Client: The target is the bacterial molybdopterin synthase sulfur carrier subunit: MAIVFIPYVLRKYCDNKSIVEINASNLGELIENLKKLYPGTKAHIIEDGAIKPGVAAVVNHTTTTKGLLEKIDQDSEIHFINAVSGGIS

The starting nanobody, numbered sequentially along its chain, is: QVQLVESGGGPVEAGGSLRLSCAASGRFVSRVDMAWFRQAPGKEREFLSVLYRSDGSTSIADSVKGRFTMSRDPAKITVYLQMNGLKPEDTAVYYCAALPSVGRSSSYDVEDVADWGQGTQVTVSS

Computed backbone of the complex, before any changes:
């Protein structure tokens, strides 16, 4: 299962959990399955069928370039963070 | 979640030294960076130091740089905070914290923390 680090602003939708496991083969499926377990989460990540402007998805320490099609493997680590010019480091 | 247990706090005279320990356990312990925070009476919780899981390197807050150092044991399950030259203003509850390993920063806010320990009291008498 993929390991999802829940950002502070979303923890109220996730029973105050900071880390959850989600079964998925890509980022789009992961976000749908996250919504199924924790209603309200998808709306803070997705807008108009794509990741919201101002949100970055990080898969295994690399900001996704394929958006919702980004492949998710077993033990993948997923973060959703504020997108900033200059990336994450 | 990550379970964190601090120890090593207690009373100490000004100018003295203490070493705090934090034992980490739980399912996700290998997925987080480790950090120290403190909270003095009537103050907000303050970041002190972080140790990055990937290479064991550390960053330390300017307010305690040169006096405090962070390290870990070779098994990577216990982190330490060595505190030298203690002053009465260092009196606080010291917290171990687990951080998501999404990048590196020189300082962190309480909202960045995934899990907290219970805290250990350090009291520096003059």
């Amino acid at each position: 299962m993929a390991i999802v680090f829940i950002p502070y602003v979303l923890r109220k939708y996730c029973d105050n959990k900071s880390i959850v496991e989600i079964n998925a083969s890509n980022l789009g499926e992961l976000i749908e399955n996250l919504k199924k377990l924790y209603p309200g989460t998808k709306a803070h990540i997705i807008e108009d069928g794509a990741i919201k402007p101002g949100v970055a998805a990080v898969v295994n320490h690399t900001t996704t370039t394929k958006g919702l099609l980004e492949k998710i493997d077993q033990d993948s680590e997923i973060h959703f963070i504020n997108a900033v010019s200059g990336g994450i480091s | 979640q990550v379970q964190l247990v601090e120890s090593g706090g207690g009373p100490v005279e000004a100018g003295g030294s203490l070493r705090l320990s934090c034992a980490a356990s739980g399912r996700f312990v290998s997925r987080v960076d480790m950090a120290w925070f403190r909270q003095a009476p009537g103050k907000e919780r303050e970041f002190l130091s972080v140790l990055y899981r990937s290479d064991g390197s550390t960053s330390i807050a300017d307010s305690v740089k040169g006096r405090f150092t962070m390290s870990r044991d070779p098994a990577k399950i216990t982190v330490y905070l060595q505190m030298n030259g203690l002053k009465p203003e260092d009196t606080a509850v010291y917290y171990c914290a687990a951080l998501p390993s999404v990048g590196r920063s020189s300082s962190y806010d309480v909202e960045d923390v995934a899990d907290w320990g219970q805290g250990t009291q350090v009291t520096v008498s003059s």

Consultant: All structures and binding effects discussed here are model predictions, not experimental findings.

Client: True or false: with F28→Y in CDR1, the binder no longer binds as well as the starting design, our reference.

Consultant: False; it is predicted to bind about as well. Either ring rests against the target's I3, I19 and E21. Tyrosine adds a hydrogen bond to E21 without apparent benefit, so the reference stays.

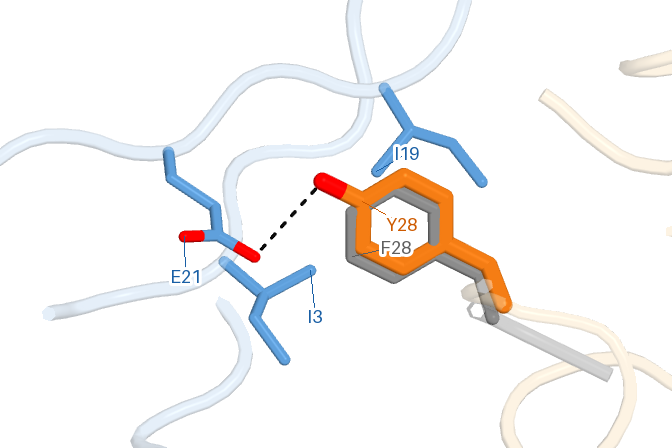
F28→Y beside target I3, I19 and E21, with the old side chain gray, the new one orange and target residues blue. Dashes in these pictures mark polar contacts in a single prediction; some don't hold up in repeat predictions, and the text doesn't count them.

Client: Is the R27→H candidate, also in CDR1, an improvement?

Consultant: No, predicted binding is on par. R27 forms a salt bridge with the target's E21, which histidine only grazes. That bridge seems dispensable, but the reference keeps R27.

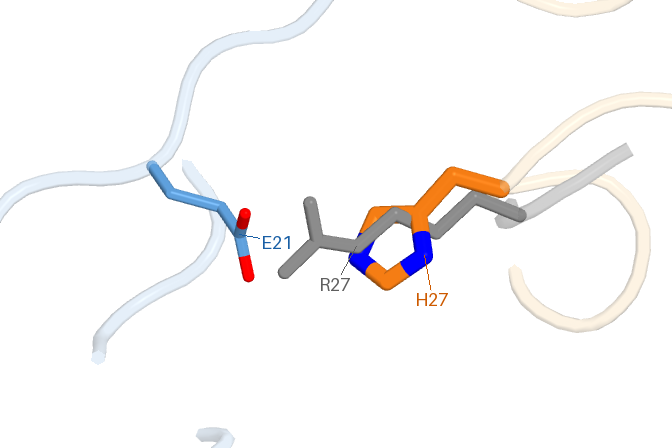
R27→H with target E21.

Client: Is binding gained or reduced with D112→R in CDR3?

Consultant: Neither; it is essentially unchanged in the prediction. Neither side chain keeps a lasting hold on the target, which may explain why reversing the charge matters little. The binder's V102 loses contact with target V58, and D112 stays.

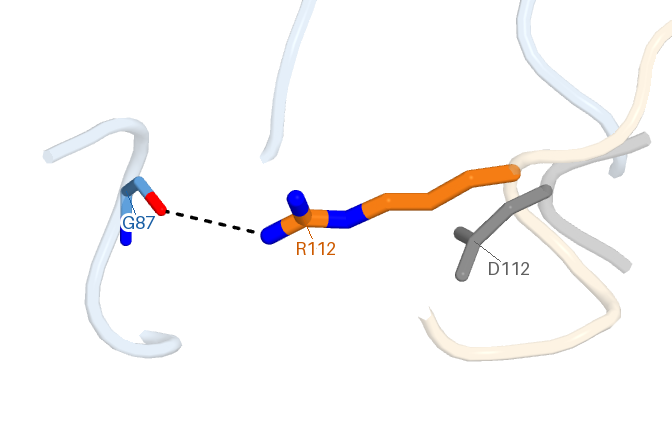
D112→R with target G87.

Client: True or false: with E111→R next door, the binder falls short of the reference.

Consultant: False; it is predicted to bind better. Both residues lie against Y8 in a target helix, and the binder's V102 now also reaches target I81. Arginine's positive, flat tip may suit an aromatic ring better than glutamate's negative one. This becomes the reference.

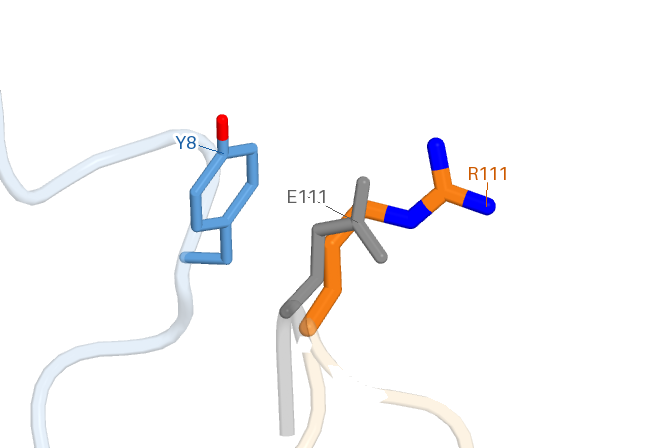
E111→R with target Y8.

Client: Does R111→G improve on that?

Consultant: No, it is a predicted step backward. Glycine scarcely reaches the target's Y8, suggesting that a side chain covering this ring is useful. R111 stays.

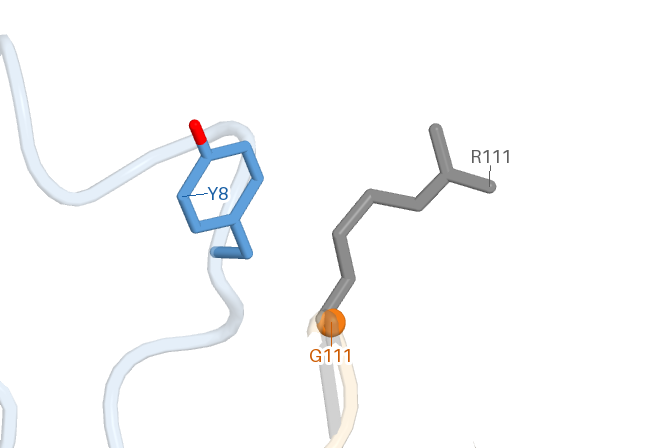
R111→G with target Y8.

Client: Is binding gained or reduced with S107→Y in CDR3?

Consultant: Gained, according to the prediction. Neither serine nor tyrosine engages the target consistently, so the contacts do not explain it. Y107 joins R111 in the reference.

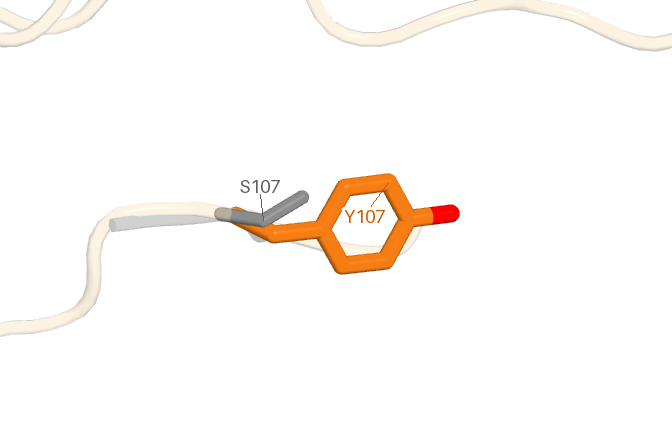
S107→Y, with no target residue close enough to draw.

Client: True or false: A114→G in CDR3 leaves the binder weaker than the reference.

Consultant: False; predicted binding is about the same. Alanine's backbone hydrogen bond to target S18 gives way to glancing contact with R11 and S18. Elsewhere, the binder's R31 shifts from target I3 to F5, and its S101 loses a backbone hydrogen bond to H61 while its P100 gains one to H79. These exchanges may cancel out, and the change is not kept.

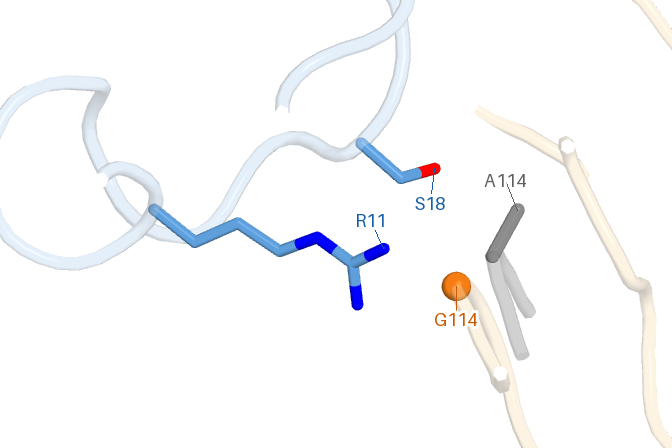
A114→G with target R11 and S18.

Client: Is the P100→L candidate, in CDR3, an improvement?

Consultant: No, it is a large step backward in predicted binding. Leucine retains proline's contact with target F5 and adds S18, while the backbone hydrogen bond to target H61 passes from the binder's S101 to V102. Proline's rigid ring may hold the loop in a shape that leucine cannot maintain. P100 stays.

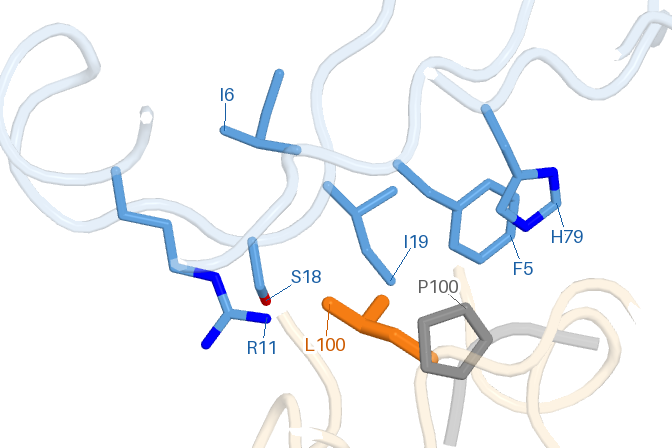
P100→L with target F5, I6, R11, S18, I19 and H79.

Client: Is binding gained or reduced with R27→K?

Consultant: Neither, as modelled. Lysine preserves the positive charge and the salt bridge to target E21. Together with the histidine result, this suggests a tolerant position, and the reference is unchanged.

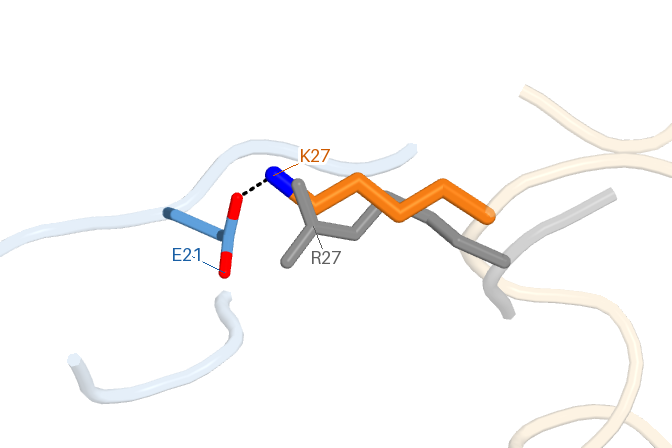
R27→K with target E21.

Client: True or false: with A114→L, the binder no longer matches the reference.

Consultant: False; it is expected to bind better. Leucine keeps the backbone hydrogen bond to target S18 and adds side-chain contact with F5 and S18, while the binder's P100 loses its contact with F5. A larger nonpolar group probably covers this aromatic patch more effectively. L114 is carried forward.

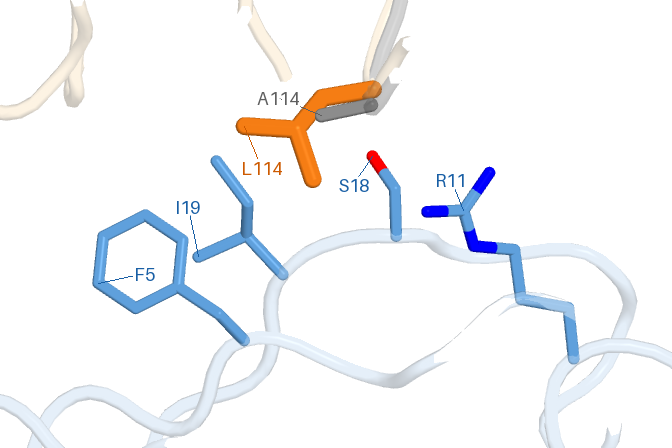
A114→L with target F5, R11, S18 and I19.

Client: Is F28→L an improvement over this reference?

Consultant: No, predicted binding steps backward. Leucine still meets target I3 and I19 but no longer E21, and a new contact between the binder's L114 and I19 does not compensate. A broad ring seems to fit this strand surface better, so F28 stays.

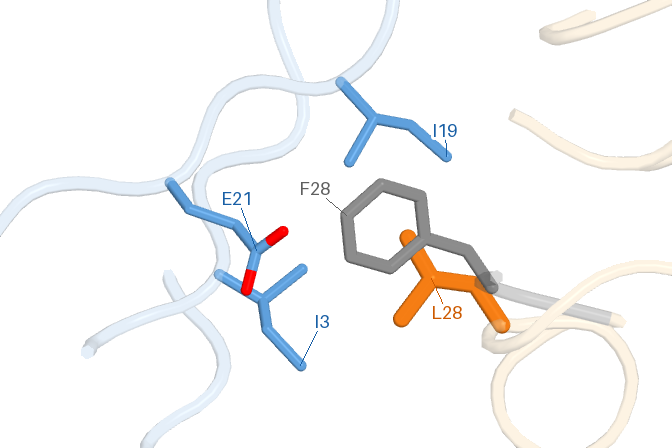
F28→L with target I3, I19 and E21.

Client: Is binding gained or reduced with V29→A in CDR1?

Consultant: Predicted binding is gained. Neither residue has a persistent contact with the target, so the contacts leave the reason open. A29 enters the reference alongside Y107, R111 and L114.

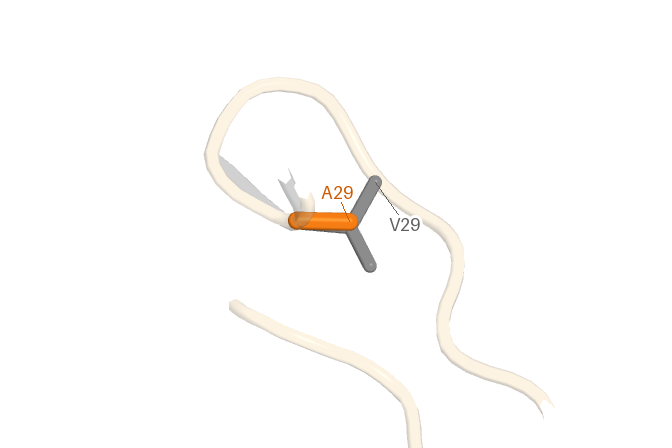
V29→A, with no target residue near enough to show.

Client: True or false: with V102→G in CDR3, the binder binds less well than the reference.

Consultant: True, far less well in the prediction. Valine nestles against target V58, H79 and I81, whereas glycine offers only a backbone hydrogen bond to H61, replacing the one from the binder's S101. The binder's Q1 also loses its hydrogen bond to target S18.

New contacts appear, from binder R31 and S101 to target E77 and from P100 to F5, but they apparently cannot replace the buried nonpolar surface. V102 stays.

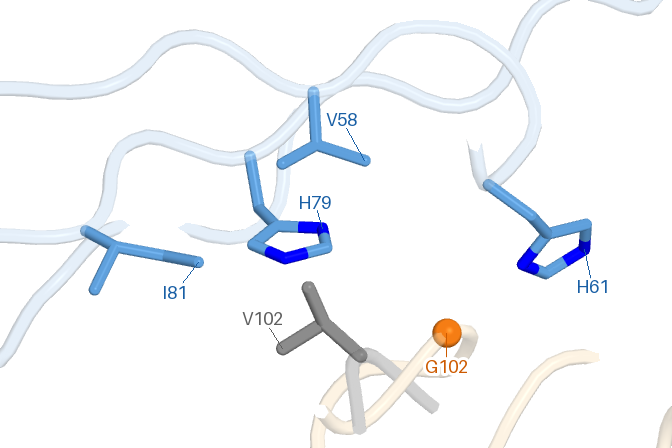
V102→G with target V58, H61, H79 and I81.

Client: Is F28→Y an improvement when made on the current reference?

Consultant: No, it is again predicted to be on par. The ring keeps its contacts with target I3, I19 and E21 and adds the hydrogen bond to E21, while the binder's R31 settles against E77. The hydroxyl may simply trade bonds with water for a bond with the target. F28 remains.

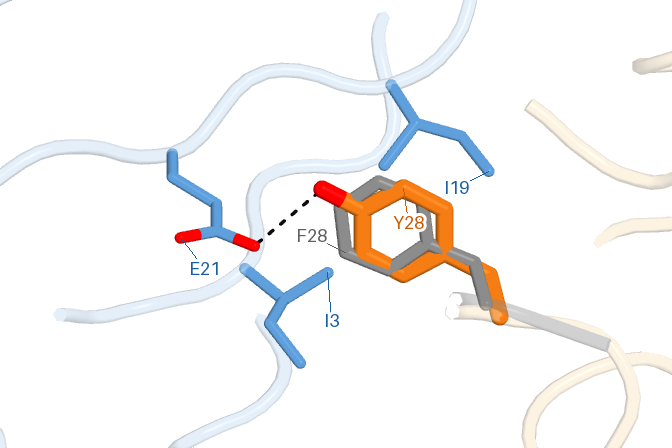
F28→Y on the updated reference, with target I3, I19 and E21.

Client: Is binding gained or reduced with F28→K?

Consultant: Greatly reduced, the prediction says. Lysine touches the same target residues, I3, I19 and E21, and even forms a salt bridge with E21, though the binder's Q1 loses its hydrogen bond to S18. A thin, charged chain is probably a poor cover for isoleucines. Across the variants here, aromatic shape seems to matter more than polar bonding, and F28 stays.

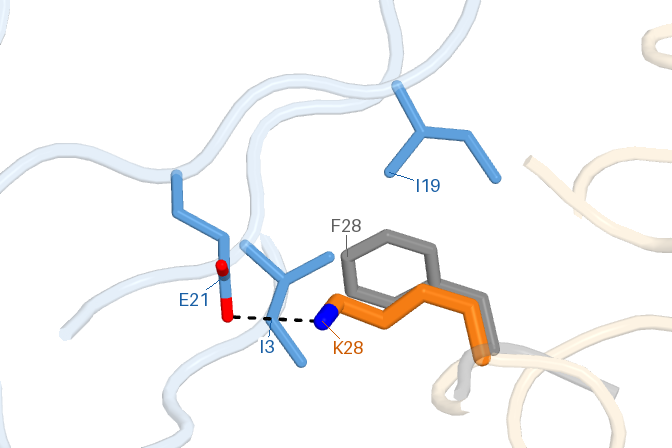
F28→K with target I3, I19 and E21.

Client: True or false: with L114→S, the binder no longer binds as well as the reference.

Consultant: True, it is predicted to bind far less well. Serine keeps the backbone hydrogen bond to target S18 but gives up leucine's side-chain contacts with F5 and S18. The binder's P100 returns to F5, its Q1 meets K17 and its R31 forms a salt bridge with D75, without making up the loss. As with alanine and glycine, a small residue probably leaves this patch underfilled, and serine's polarity may add to the cost. L114 stays.

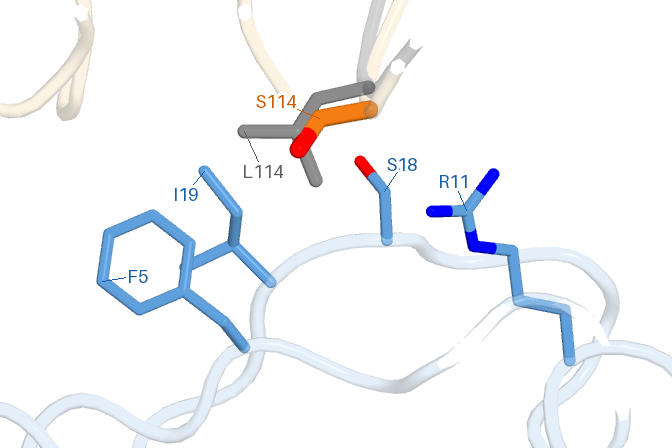
L114→S with target F5, R11, S18 and I19.

Client: Which design comes out best overall?

Consultant: The one combining V29→A, S107→Y, E111→R and A114→L. It is predicted to bind far better than the start, and its interface is modelled with confidence.

Its sequence is: QVQLVESGGGPVEAGGSLRLSCAASGRFASRVDMAWFRQAPGKEREFLSVLYRSDGSTSIADSVKGRFTMSRDPAKITVYLQMNGLKPEDTAVYYCAALPSVGRSSYYDVRDVLDWGQGTQVTVSS

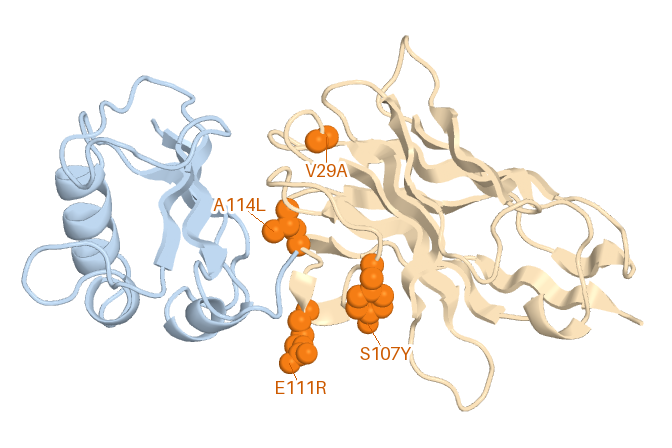
The whole final complex, with the target pale blue, the binder pale orange and the side chains that differ from the start as orange spheres.

Client: What does this target want from a binder?

Consultant: The predictions favor well-fitted cover for its nonpolar and aromatic surfaces. That means an aromatic ring at binder position 28 over target I3 and I19, valine at 102 against V58, H79 and I81, leucine at 114 against F5 and S18, and arginine at 111 on Y8. They also favor proline at 100, probably for loop shape, and A29 and Y107, for reasons the contacts do not reveal.

Polar contacts complete the modelled interface. The binder's R31 and R53 form salt bridges with target E77, its Q1 hydrogen-bonds to S18 and I19, and backbone hydrogen bonds link S101 to target H61, V113 to R11 and L114 to S18. Of these, Q1, R31, R53, S101 and V113 are never changed, so their individual worth is unknown. Positions 27 and 112 tolerate the substitutions tried.

The predictions argue against glycine at 102 or 111, leucine at 100, a small residue such as serine at 114, and leucine or lysine at 28, where even an added salt bridge does not make up for the missing ring.